Mutating a minibinder against an ESAT-6-like protein

Target, an ESAT-6-like protein or possibly one domain of it: MSDVIRLTPAELRDVARQYDTESGNIYDLLTRLDGMSSHLQDVWEGASSQAFAQQYQELRPSFDRMAALLNEVSMQLANSAQVLEDTDRQIASQIRG

Starting binder: MSFEELKKAASKGDFKEFLEELIKLLEILLKFFKENPGEMDPDEKEFAENMEKFLEEATEFMKEN

This is the structural model for those sequences.
Amino acid sequence: MSDVIRLTPAELRDVARQYDTESGNIYDLLTRLDGMSSHLQDVWEGASSQAFAQQYQELRPSFDRMAALLNEVSMQLANSAQVLEDTDRQIASQIRG
Amino acid sequence: MSFEELKKAASKGDFKEFLEELIKLLEILLKFFKENPGEMDPDEKEFAENMEKFLEEATEFMKEN
């Protein structure tokens, strides 16, 4: 446990920014997928189109929840980085002072 | 969805575009889950595993078509 490589505040912020960007990409993709699914129902007639659209709609809430989880982890990483920096500055100030 | 239904859909460019965007979405989510396995409950883990299998099948389908 104590031998696990630990992330620096800078590394935590890098991952947090990456996850924030990816969360935005997911919401953009979902917006496009929503439109494409609606368009396919208009132009692709038959039972296959209806079954596919229904399947996508059933999955849609799970995609949304997972994008929210990604954003939440991003915020947790950014907060952790800030706490570590604040703690390090406090310790350094006490030693140097 | 059956193999014959997928073949019919594959002749439609709009369906292939939809699959391409869905593949991008799944790749992002699966990467996140690989990096953060403790953030998932059991239902989310099962969903991710099913989506990983779907991604493999969809990717092979797109290569062949």

Every structure and binding effect described here is a computational prediction, not a measurement.

Round 1. Problem: Say we engineer Leu29His into the binder. Is the prediction gain, loss, or no real change in binding? Solution: Loss. The binder's Leu29, in its first helix, packs against the target's Ile26, Phe63 and Met66. With histidine, the complex cannot be modelled confidently. A polar ring probably suits this greasy pocket poorly, and the starting binder remains the best design so far.

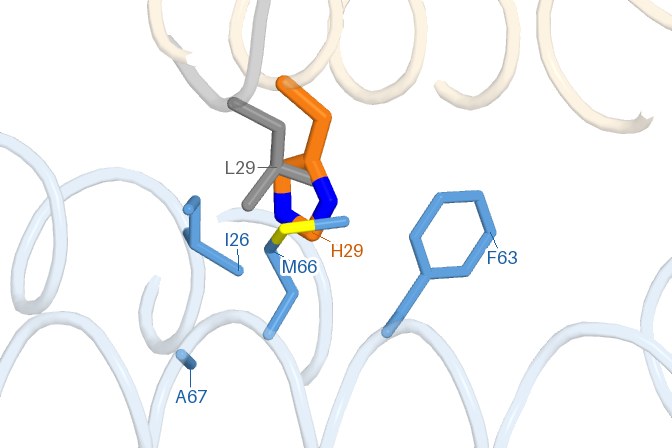
Leu29His near the target's Ile26, Phe63 and Met66, with the old side chain gray, the new one orange and target residues blue. Dashes in these pictures mark polar contacts in a single prediction; the text follows the consensus of the predictions, so the two can differ.

Round 2. Problem: Label the Glu44Arg variant as gain, loss, or neutral with respect to predicted binding. Solution: Loss. Glu44, in the binder's second helix, forms a salt bridge with the target's Arg65 and touches its Met66. The variant has no reliable pose, plausibly because the mutation puts like charges face to face. It is dropped.

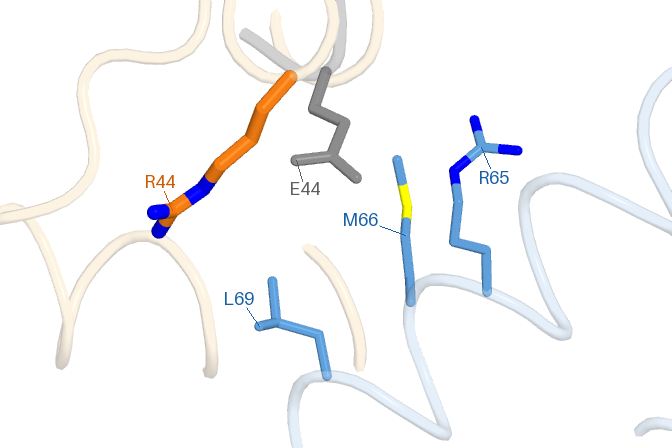
Glu44Arg laid onto the earlier pose, by the target's Arg65, Met66 and Leu69.

Round 3. Problem: Is the variant with Glu5Trp, Phe15Leu, Leu22Phe and Leu26Ala predicted to be a stronger binder? Solution: No, weaker. Glu5 has no steady partner, but Phe15 rests against the target's Leu40, Trp44 and Phe52, Leu22 against its Leu33 and Phe63, and Leu26 against that same Phe63. The variant's placement is uncertain. Shrinking binder positions 15 and 26 may leave gaps, though no one mutation can be blamed. None is kept.

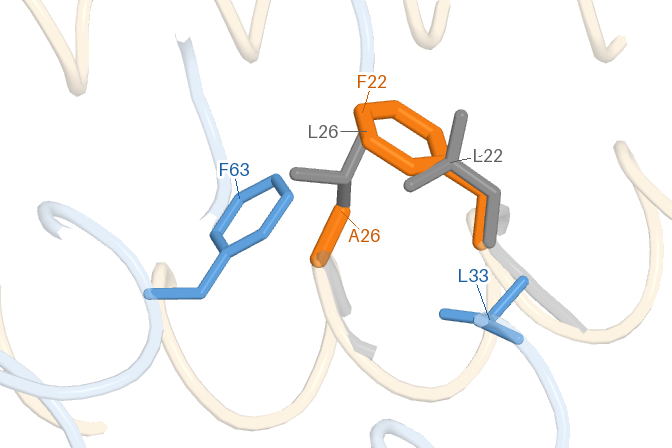
Leu22Phe and Leu26Ala laid onto the earlier pose, by the target's Leu33 and Phe63.

Round 4. Problem: Say we introduce Leu22Ile and Leu29Met. Should we expect gain, loss, or no real change in binding? Solution: Loss. Both leucines of the binder's first helix touch the target's Phe63. Their replacements are hydrophobic too, yet no convincing complex emerges, which suggests that shape matters as well as greasiness. The pair is discarded.

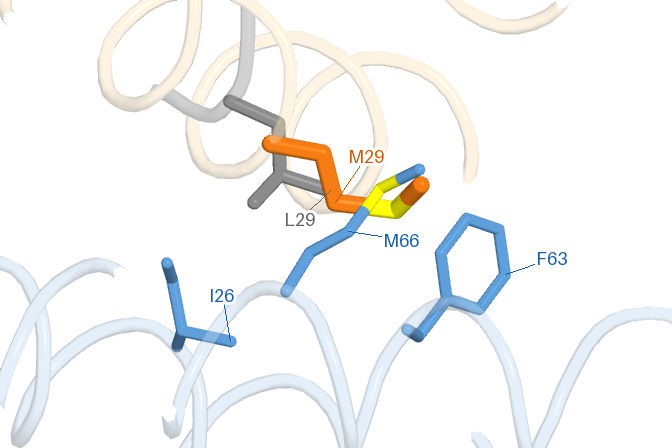
Leu29Met laid onto the earlier pose, by the target's Ile26, Phe63 and Met66.

Round 5. Problem: Label the variant with Glu21Trp, Leu25Ile, Phe32Val and Phe47Leu as a predicted gain, loss, or neutral. Solution: Loss. The binder's Glu21 pairs with the target's Arg32, and its Leu25 nestles among the target's Ile26, Leu29, Leu30, Leu33 and Phe63. Phe32 covers the patch around the target's Tyr19, and Phe47 the one around its Phe63. The variant has no dependable pose and is set aside. The missing charge and altered packing could each contribute.

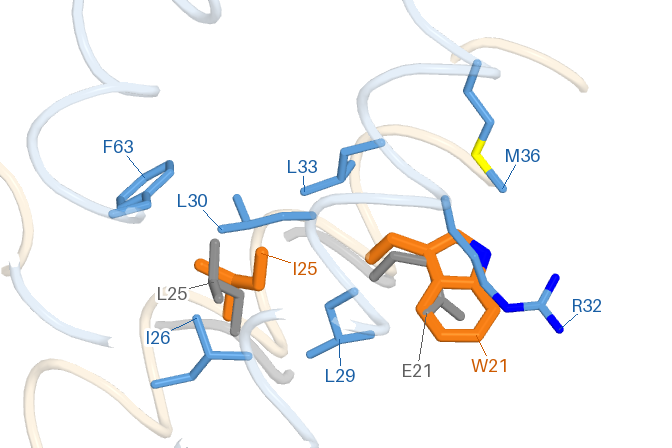
Leu25Ile and Glu21Trp near the target's Ile26, Leu29, Arg32, Leu33 and Phe63.

Round 6. Problem: Do Phe15Ile, Leu22Lys, Leu26Val and Glu39Phe make a stronger binder in the model? Solution: No, a weaker one. The first three alter side chains that lie against the target's Trp44, Leu33 or Phe63, while Glu39, in the binder's loop, touches the target's Val73. No trustworthy arrangement is found. Burying a lysine in a nonpolar patch is a likely cost, but it is not tested alone. Nothing carries forward.

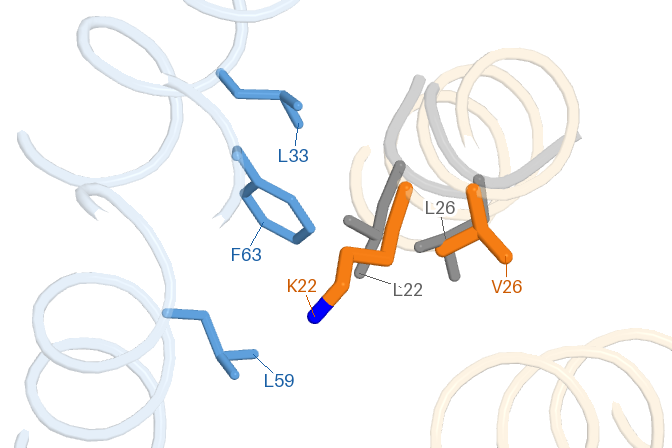
Leu22Lys and Leu26Val laid onto the earlier pose, by the target's Leu33, Leu59 and Phe63.

Round 7. Problem: Say we build in Phe32Leu and Asn36Trp. Is the computed result gain, loss, or no real change? Solution: Loss. The binder's Phe32 packs against the target's Tyr19, Leu69, Leu70 and Val73, and its loop residue Asn36 hydrogen-bonds to that tyrosine. The variant cannot be placed with confidence. A smaller side chain at 32 and a bulky one at 36 may both disturb this end of the interface, and neither stays.

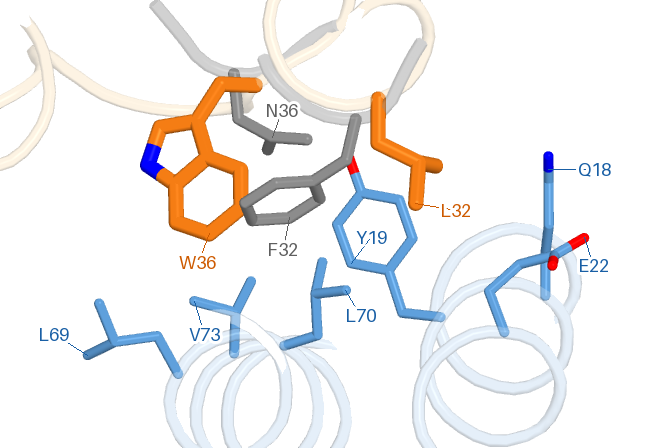
Phe32Leu and Asn36Trp near the target's Tyr19, Leu69, Leu70 and Val73.

Round 8. Problem: Label the variant with Phe18Ile, Glu21Leu, Leu26Met and Glu35Phe as gain, loss, or neutral for modelled binding. Solution: Loss. The binder's Phe18 fills a broad site lined by the target's Leu33, Met36, Ser37, Leu40, Phe52 and Tyr56, and Leu26 touches the target's Phe63. Glu21 and Glu35 bond to the target's Arg32 and Tyr19, respectively, which their nonpolar replacements cannot do. The pose becomes uncertain, perhaps from the lost bonds or the smaller side chain at 18. The starting binder stands.

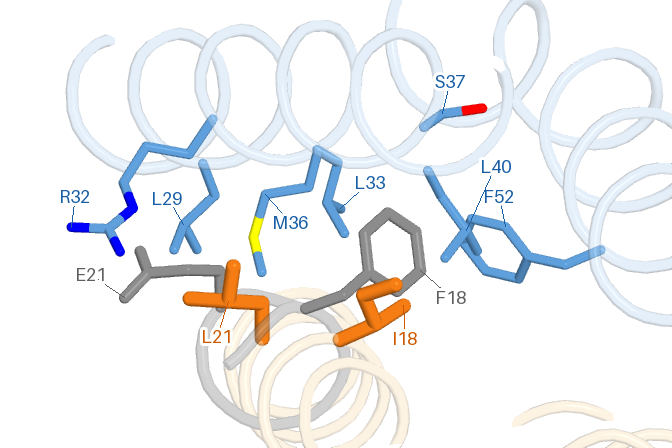
Phe18Ile and Glu21Leu near the target's Arg32, Leu33, Met36, Leu40 and Phe52.

Round 9. Problem: Is the Glu44Asp variant predicted to bind more strongly? Solution: Yes, far more strongly. The shorter acid keeps the salt bridge to the target's Arg65 and leaves its Met66. Elsewhere, the binder's Phe15, Lys31 and Phe54 reach the target's Ser49, Glu22 and Gln55, respectively, while Leu22 loses the target's Phe63 and Leu25 the target's Leu29. Aspartate may let the helices settle better, though the contacts do not fully explain so large an effect. This becomes the best design so far.

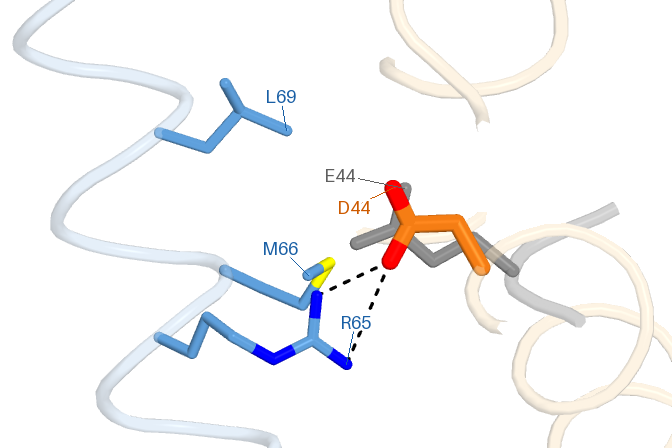
Glu44Asp beside the target's Arg65, Met66 and Leu69.

Round 10. Problem: Say we add Lys7Met. Is the prediction gain, loss, or no real change in binding? Solution: No real change. Lys7, early in the binder's first helix, touches the target's Val43, whereas methionine finds no lasting partner. Other contacts shuffle: the binder's Ala9 gains the target's Trp44, for example, as its Ser11 loses it. The position seems peripheral, and lysine stays.

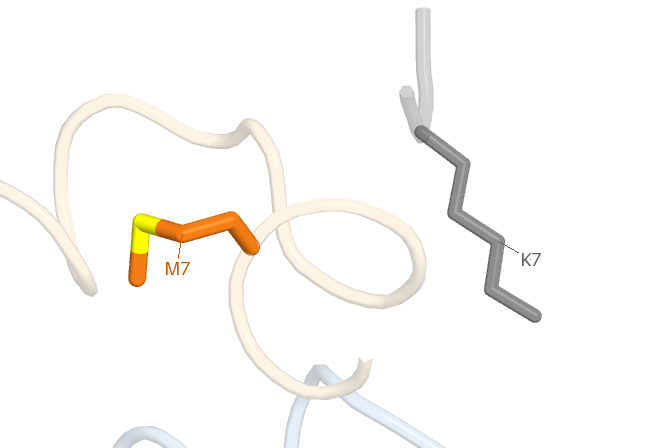
Lys7Met with the old binder laid onto the new pose and no target residue close enough to draw.

Round 11. Problem: Label the variant with Lys31Asp and Asp44Glu as an expected gain, loss, or neutral. Solution: Loss, and a large one. The binder's Lys31 and Asp44 form salt bridges with the target's Glu22 and Arg65, respectively. The variant has no reliable pose and is dropped. Asp31 would set acid against acid, while Glu44 undoes the gain of round 9, so the charge reversal cannot be assigned the whole loss.

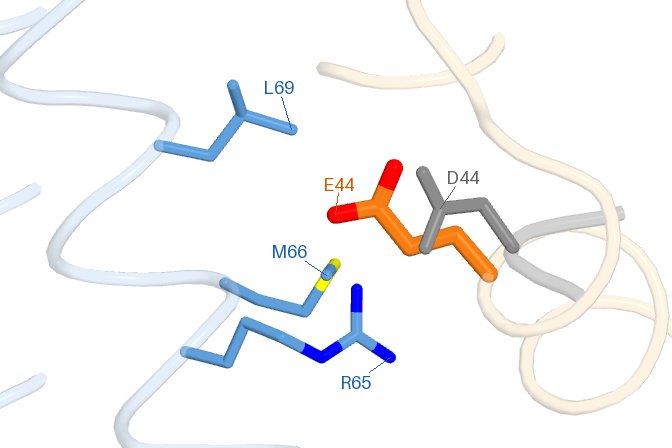
Asp44Glu laid onto the earlier pose, by the target's Arg65, Met66 and Leu69.

Round 12. Problem: Is the variant with Leu22Phe and Leu29Val a stronger binder by prediction? Solution: Yes, stronger. The binder's Leu22 only grazes the target's Leu33 and Tyr56, whereas phenylalanine packs against its Leu33 and Phe63. Val29 keeps the target's Phe63 and Met66 but gives up its Ile26, and the binder's Ser11, Phe15 and Glu17 also shed contacts. Growing one side chain while trimming another may improve the fit around Phe63. Leu22Phe is also in the weaker variant of round 3, so context appears to matter. Both mutations join the best design so far.

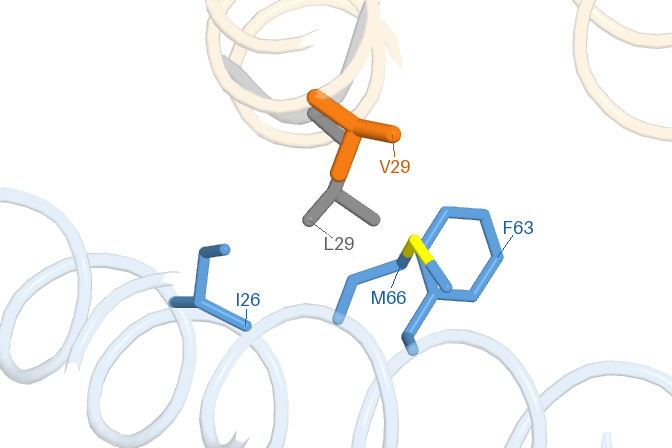
Leu29Val near the target's Ile26, Phe63 and Met66.

Round 13. Problem: Say we engineer in Glu17Phe, Glu21His, Glu35His and Glu39Asp. Does the model give gain, loss, or no real change? Solution: A large loss. The binder's Glu17 brushes the target's Met36, and Glu39 touches its Val73. Glu21 bridges to the target's Arg32, and Glu35 hydrogen-bonds to its Tyr19. No credible pose remains, and the set is dropped. As in rounds 5 and 8, the acid at 21 is gone, which hints at its value without isolating it.

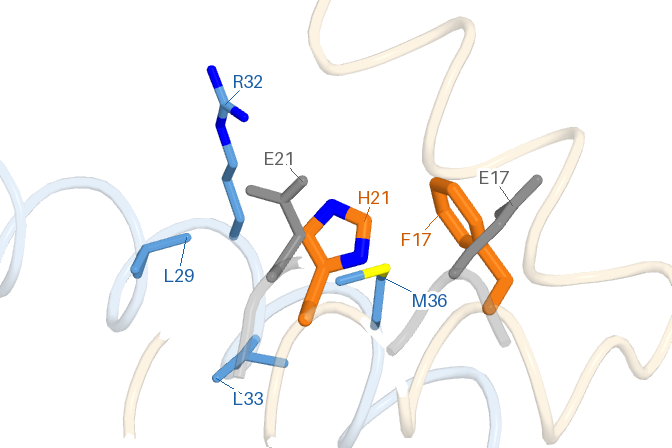
Glu21His and Glu17Phe near the target's Leu29, Arg32, Leu33 and Met36.

Round 14. Problem: Label the variant with Leu6Met and Phe32Ala as gain, loss, or neutral for computed binding. Solution: Loss. The binder's Leu6 touches the target's Phe52, but Met6 has no steady contact. Ala32 keeps the target's Leu70 and loses its Tyr19, Leu69 and Val73. New contacts, such as the binder's Glu39 with the target's Leu69, apparently do not compensate. The missing ring is the likelier cause, consistent with rounds 5 and 7. Neither mutation is kept.

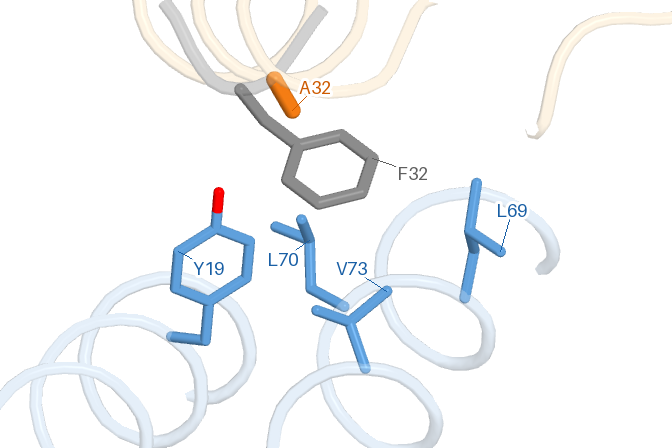
Phe32Ala facing the target's Tyr19, Leu69, Leu70 and Val73.

Round 15. Problem: Is the Phe18Trp variant expected to be a stronger binder? Solution: No, it is predicted to bind about as well. Tryptophan meets the same target residues as phenylalanine: Leu33, Met36, Ser37, Leu40, Phe52 and Tyr56. The site seems to accept a larger aromatic without rewarding it, so the binder keeps Phe18.

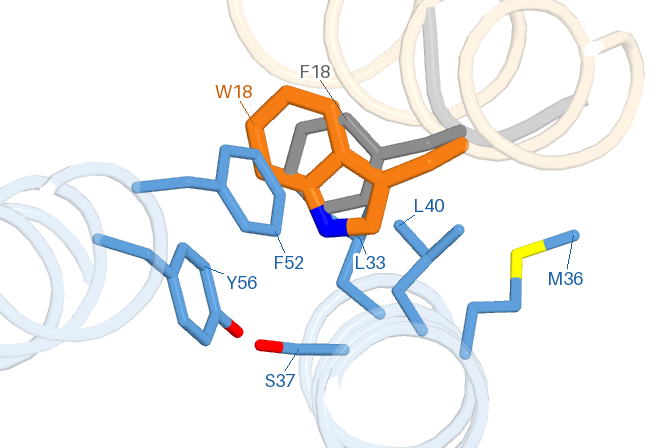
Phe18Trp among the target's Leu33, Met36, Ser37, Leu40, Phe52 and Tyr56.

Round 16. Problem: Say we make Phe3Tyr, Phe47Met, Phe54Val and Glu57Asp. Is the prediction gain, loss, or no real change? Solution: Gain. Binder position 3 has no steady contact either way. In the second helix, Met47 keeps the target's Ser62 and trades its Phe63 for its Met66. Val54 and Asp57 touch the target's Gln55 and Phe52, respectively, where their predecessors have no stable partner. The binder's Ser11 gains a hydrogen bond to the target's Val43 backbone, while Phe18 loses the target's Phe52 and Phe22 its Leu33. The second helix may lie more snugly, but no single mutation can take the credit. All four are kept.

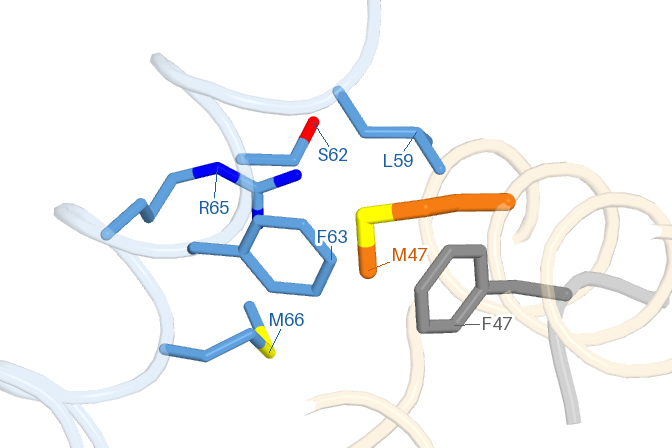
Phe47Met near the target's Ser62, Phe63 and Met66.

The best design overall carries Phe3Tyr, Leu22Phe, Leu29Val, Glu44Asp, Phe47Met, Phe54Val and Glu57Asp. Its interface is modelled confidently, and its predicted binding is far better than the starting binder's.

Final binder: MSYEELKKAASKGDFKEFLEEFIKLLEIVLKFFKENPGEMDPDDKEMAENMEKVLEDATEFMKEN

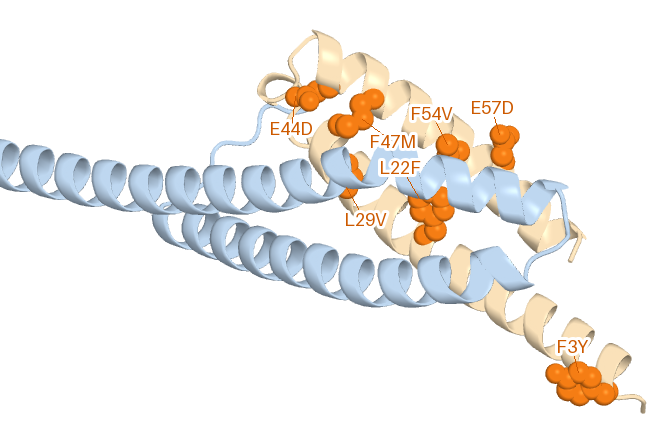
The final complex, target pale blue and binder pale orange, with side chains that differ from the start as orange spheres.

What does this target want from a binder? The predictions favor a long hydrophobic stripe. That means aromatics at binder positions 15 and 18 for the target surface around Trp44 and Tyr56, and at 32 for the patch around its Tyr19 and Leu70. The binder's Phe22, Leu25, Leu26, Val29 and Met51 surround the target's Phe63, with Met47 against its Met66.

Along the edges, they favor matched polar partners. The clearest is a short acid at binder position 44, facing the target's Arg65. The binder's Glu21 pairs with the target's Arg32, and its Glu35 and Asn36 hydrogen-bond to the target's Tyr19, although these are only ever mutated in combination.

The predictions disfavor a positive charge at binder position 44 and histidine at 29. Less certainly, they argue against burying a charge at 22, shrinking the rings at 15, 18 and 32, or removing the acids at 21 and 35.